Substitutions in a minibinder against the RsbRD N-terminal domain protein

Our target is a bacterial RsbT co-antagonist protein RsbRD N-terminal domain-containing protein.

Target sequence: MNIENILSQRRATILNKWIDLILETYPVEAAEFFKRKKDRFANPVGYTIFHEIEALYEELLRGATESDKVSQLLDRIVKIRAVQDFSPSQAIGFVFLLKKVIRKELEDEILEEKIAEDLLEFESRLDELALLSFDIYMKCREKIYEIKTNEVKKQLFRLLERSGMVYKIPDPDQEPDIKETGVDNIT

Starting binder: DDDDDDDEDEDDFIKILILILKNFLPELEDLEKKAKNKPNPKELMKPIKKVRDMIEELISKLTGDDDVFLYFVIEQAHFLRFGIQKIRRAVKQ

Every structure here is computed, and every gain, loss or tie is an estimate rather than a measurement.

We begin with mutant L70F/Y71W/I74S/Q85R, and predicted binding is greatly diminished. In the binder's third helix, Trp71 gives up the contact Tyr71 makes with the target's Ile144, though Phe70 picks it up. Ser74 loses isoleucine's light touch on target Val83 and Ile144, and binder His78 lets go of target Val83, Gln84 and Asp85. A small polar residue may suit this greasy patch poorly, but we cannot single it out.

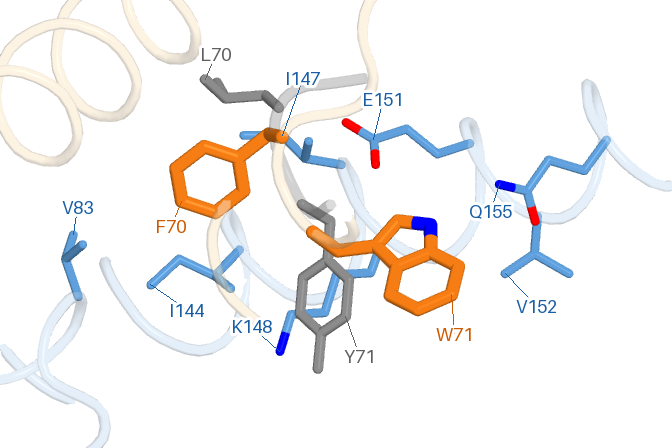
Y71W and L70F near target Ile144, Ile147, Lys148 and Glu151, with old side chains gray, new ones orange and target residues blue. Here and below, any dashes link polar atoms that lie close in one sampled model; the text counts only contacts that most of the models share.

F13L/N23I makes the binder bind worse in the prediction. Both positions lie in the first helix. Phe13 spans the target's Val83, Lys143, Ile144 and Ile147, while the smaller leucine reaches only Ile144. Ile23 packs against target Phe34 and Val45, but its side chain cannot replace Asn23's hydrogen bonds to target Asn43 and the Val45 backbone. Either loss could matter.

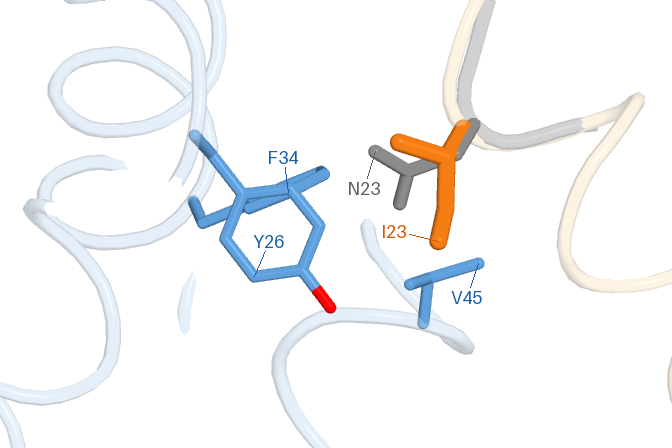
N23I with target Tyr26, Phe34 and Val45, the old binder overlaid on the new pose.

The binder bearing D6G/D12N/L70V/Q85R is predicted to fall far short of the baseline, which is still our starting design. Val70 and Arg85 keep their predecessors' contacts. But two salt bridges go, from binder Asp6 to target Lys143 and from binder Asp12 to target Lys79, suggesting that these lysines favor acidic partners.

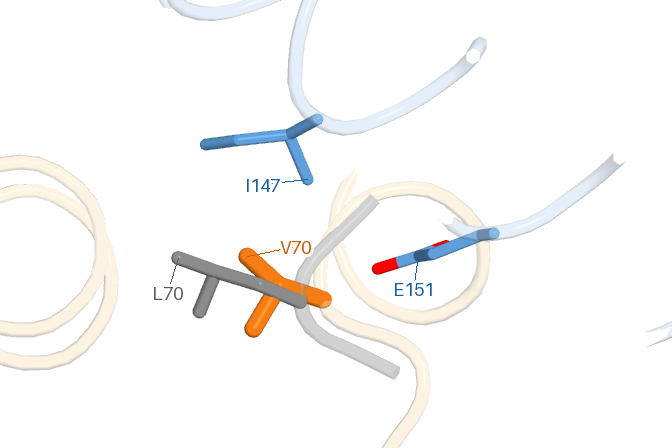
L70V beside target Ile147 and Glu151.

Relative to the baseline, L19V/V68I makes the modelled interaction weaker. Val19 still rests on the target's Pro44 and Val45, and in the binder's loop Ile68 loses only a glancing contact with target Glu151. The contacts do not really explain this one.

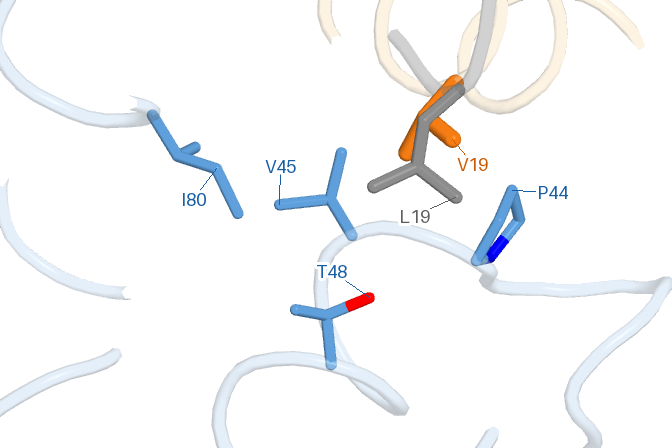
L19V among target Pro44, Val45, Thr48 and Ile80.

Under D9R/E27K, predicted affinity drops sharply. Binder Asp9 lies against target Lys143, whereas arginine finds no lasting partner. Lys27 keeps its contact with target Phe33. Both substitutions turn an acid into a base, and repulsion between Arg9 and that target lysine is a plausible contributor.

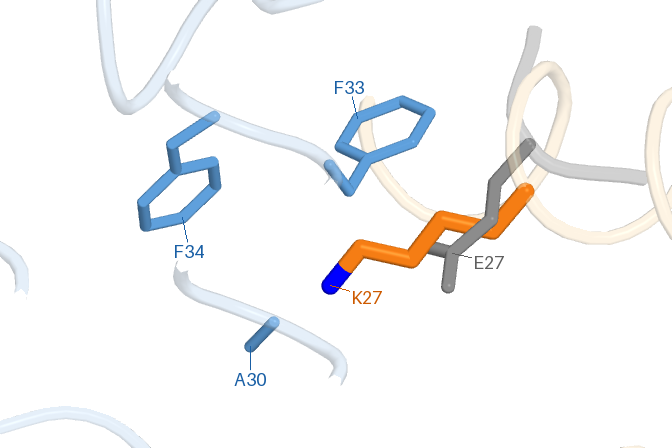
E27K near target Ala30, Phe33 and Phe34.

With I20L/V68Q/F69V/I74L, computed binding weakens greatly. The two leucines actually gain hydrophobic contacts, but Val69 loses the hold that the phenyl ring has on the target's Glu151 and Gln155. Binder Asp6, Asp9 and Phe13 also all part from target Lys143. Extra packing in one place apparently fails to cover losses elsewhere.

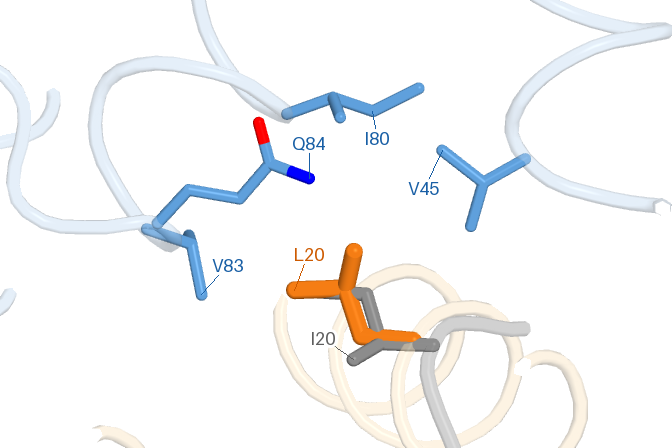
I20L among target Val45, Ile80, Val83 and Gln84.

Next is mutant I14T/K22N/E27R/F69N, and predicted binding is diminished. Binder positions 14 and 22 have little or no contact, and Arg27 gains a salt bridge to target Glu29. However, Asn69 loses target Gln155, and the backbone hydrogen bonds from binder Leu70 and Tyr71 to target Glu151 disappear. Perhaps the ring at 69 helps position that stretch of backbone.

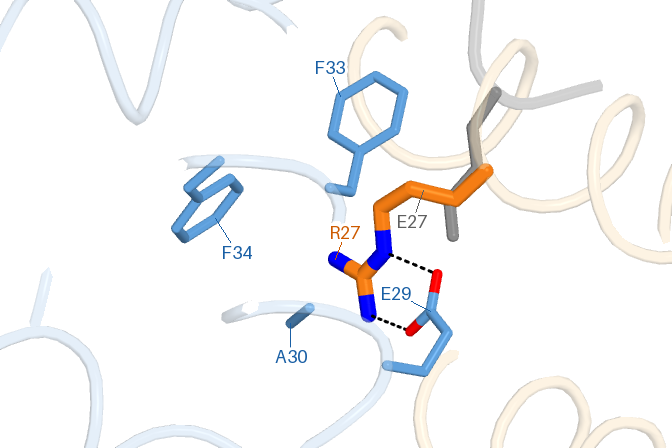
E27R near target Glu29, Ala30, Phe33 and Phe34.

L19I/N23T/F69N/H78N also makes the binder bind worse in the model. Ile19 keeps leucine's contacts, and Asn78 keeps histidine's hydrogen bond to the target's Val83 backbone. Thr23 still bonds to the backbone of target Val45 but loses Asn43 and Pro44. And with Asn69 present, the same two backbone bonds to target Glu151 vanish again.

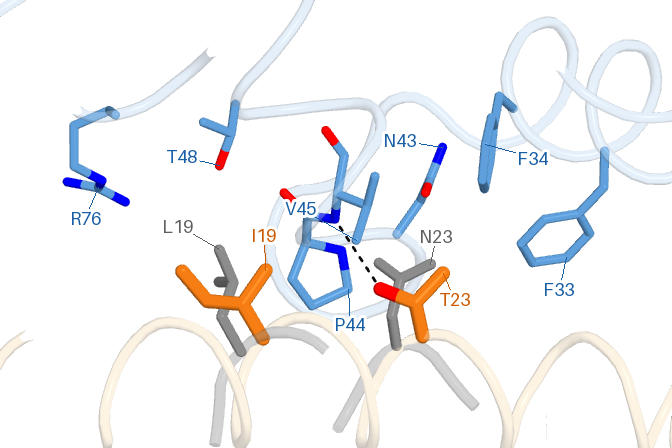
N23T and L19I around target Phe34, Asn43, Pro44 and Val45.

The binder bearing P26G/E27Q is predicted to outperform the baseline, so we carry both substitutions forward. Gly26 only grazes the target's Phe33 and Ala42, where proline sits against Ala42, and Gln27 stays on Phe33. Binder Asp30 gains a salt bridge to target Arg36, but that also appears in several weaker mutants. Removing a proline may relax the first helix, or a neutral amide may sit better on the aromatic ring; the contacts do not settle it.

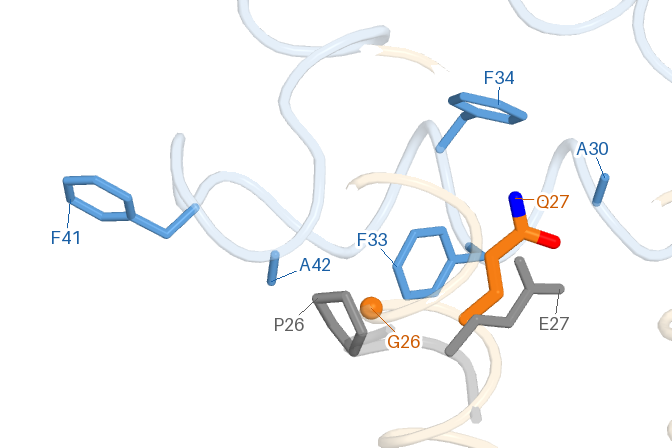
E27Q and P26G near target Ala30, Phe33, Phe41 and Ala42.

Relative to this new baseline, I16V/K22N/H78N/R81F makes the predicted interaction stronger, and all four join the baseline. Val16 keeps the contacts with target Lys79, Ile80 and Val83, while Asn22 remains peripheral. Asn78 preserves the bond to the target's Val83 backbone and trades packing on Asp85 for Gln84. Where Arg81 merely brushes target Gln84, Phe81 settles onto Pro27 and Ala30. A ring on that nonpolar surface is an attractive explanation, although it is never tested alone.

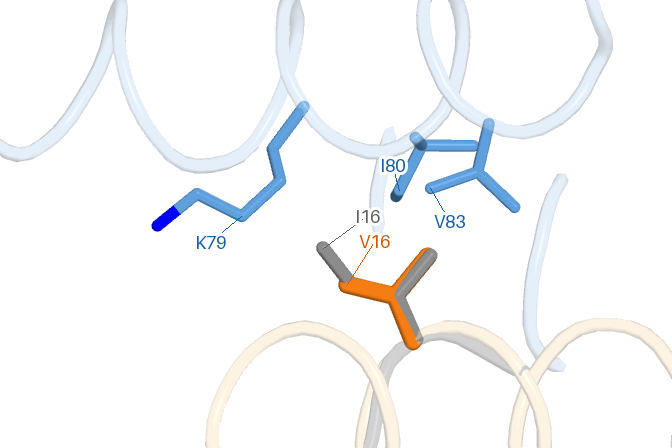
I16V against target Lys79, Ile80 and Val83.

Under N23H/Q27I, modelled affinity falls steeply. His23 hydrogen-bonds to target Asn43 but loses the bond to the Val45 backbone, while Ile27 stays on target Phe33. Farther away, binder Arg88 and Arg89 lose their polar links to target Glu29, so the cost may extend beyond the substituted sites.

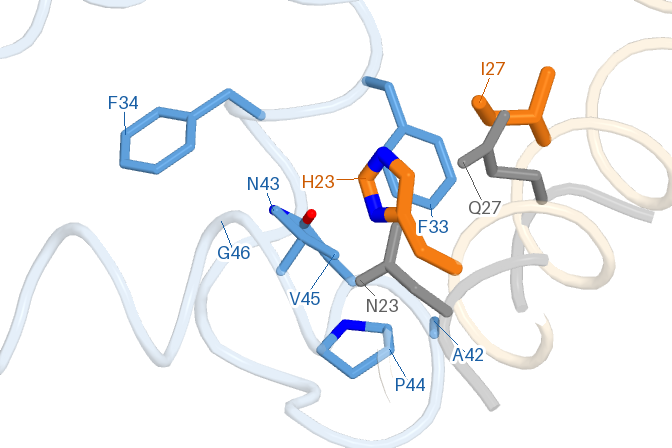
N23H and Q27I near target Phe33, Asn43, Pro44 and Val45.

With D6L/F13D/I20P/N78W, predicted binding weakens drastically, and the binder adopts a different pose. Leu6 cannot form the salt bridge to target Lys143, and Asp13 loses all of phenylalanine's broad packing. Pro20 leaves target Val83 and Gln84 and probably strains the helix. Trp78 finds the target's Tyr26, Ala30 and Phe34, but loses the bond to the Val83 backbone.

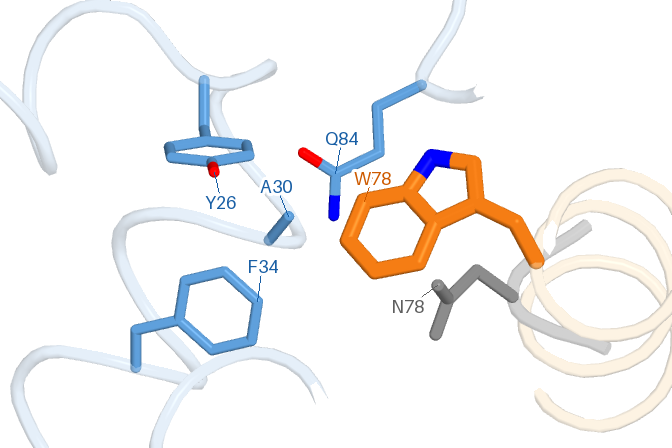
N78W with target Tyr26, Ala30, Phe34 and Gln84, the old binder overlaid on the new pose.

For mutant L19I/Q76R, predicted binding is preserved, and we keep the baseline. Ile19 holds the target's Pro44 and Val45, though it loses Ile80, and binder position 76 has no stable contact either way. Leucine and isoleucine seem roughly interchangeable here.

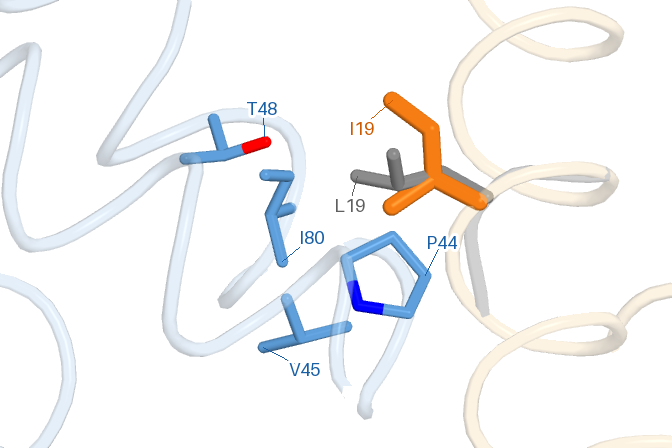
L19I among target Pro44, Val45, Thr48 and Ile80.

L19A/N23Q/Q27E/F69N is predicted to make the binder bind worse. Gln23 hydrogen-bonds to both target Asn43 and the Val45 backbone, and Glu27 stays on target Phe33. But little Ala19 reaches only target Pro44, and Asn69 loses target Lys154 and Gln155. As in both earlier F69N mutants, binder Leu70 loses its backbone bond to target Glu151.

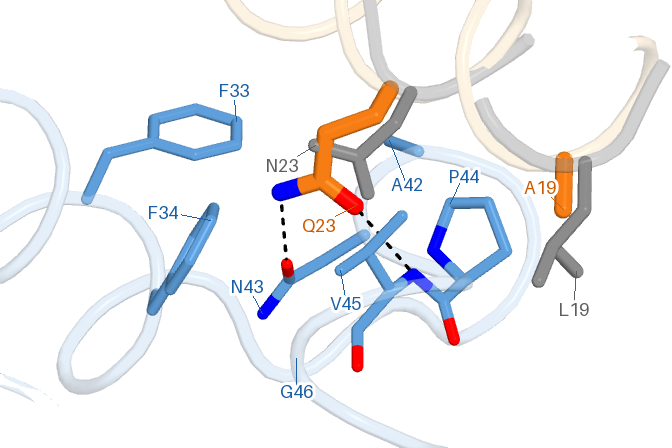
N23Q and L19A around target Phe34, Asn43, Pro44 and Val45.

The binder bearing D9L/L19I performs like the baseline in the prediction, and is not kept. Ile19 behaves as before, and Leu9 lies against the target's Lys79 and Lys143. Lysine has a long hydrocarbon stem, which may explain why position 9 can do without its negative charge.

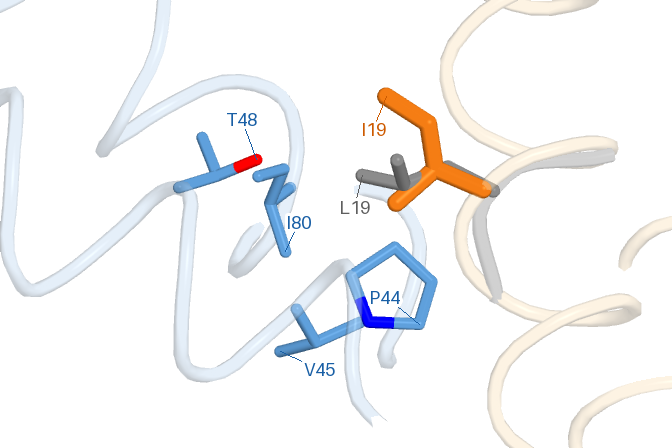
L19I beside target Pro44, Val45, Thr48 and Ile80.

Relative to the baseline, D30H/F69Y/Y71F/F81Y makes the computed interaction much weaker. Phe71 keeps tyrosine's contacts, and Tyr69 trades packing on target Lys154 for a hydrogen bond to Arg158. His30 loses the salt bridge to target Arg36, Tyr81 loses target Ala30, and binder Arg88 and Arg89 again lose their polar links to target Glu29. The damage seems to gather around the target's Glu29 to Arg36, though no single substitution can be blamed.

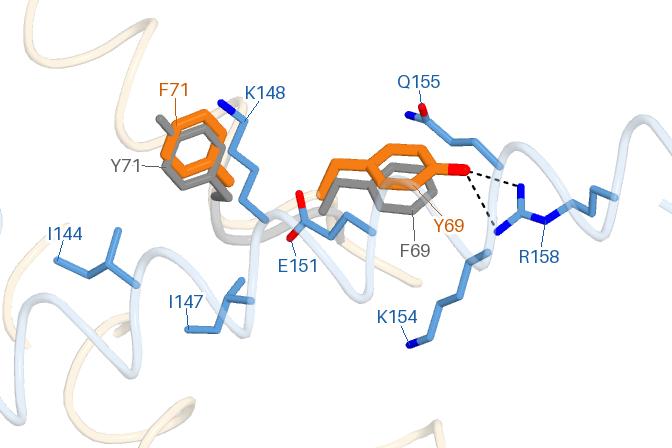
Y71F and F69Y near target Ile144, Lys148, Glu151, Gln155 and Arg158.

Our best design, then, carries I16V/K22N/P26G/E27Q/H78N/R81F, and is predicted to bind far better than the start.

Final binder: DDDDDDDEDEDDFIKVLILILNNFLGQLEDLEKKAKNKPNPKELMKPIKKVRDMIEELISKLTGDDDVFLYFVIEQANFLFFGIQKIRRAVKQ

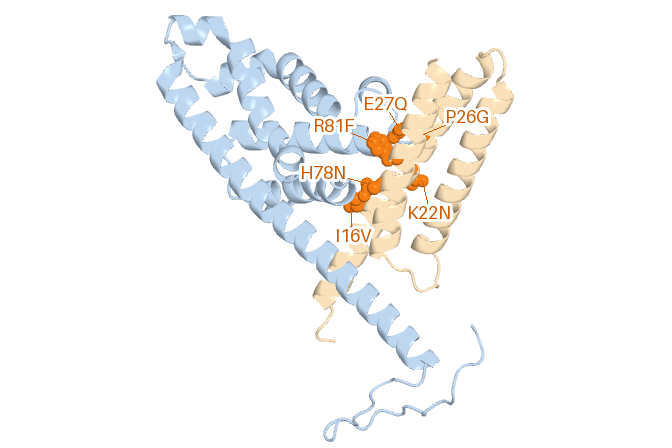
The final complex, with the target pale blue, the binder pale orange and side chains that differ from the start shown as orange spheres.

So what does this target want? Every mutant combines substitutions, so our lessons are inferences. In the binder's first helix, the predictions favor a large aromatic at 13 and aliphatic residues at 16, 17 and 20, around the target's Ile80, Val83 and Ile144. They favor leucine or isoleucine at 19, and asparagine at 23 for the backbone of target Val45. Acids at binder positions 6, 12 and 30 pair with target Lys143, Lys79 and Arg36, and the best design has glycine at 26 and glutamine at 27.

In the binder's loop and third helix, the predictions favor Phe69, Leu70 and Tyr71 against the target's Ile144 to Gln155, with the backbone bonds to Glu151 intact. They also favor isoleucine at 74, asparagine at 78 for the backbone of target Val83, phenylalanine at 81 over target Pro27 and Ala30, and arginines at 88 and 89 by target Glu29. They argue against shrinking the binder's side chains at 13, 19 or 69, placing a proline at 20, and removing acids from the salt bridges or adding positive charge beside the target's lysines.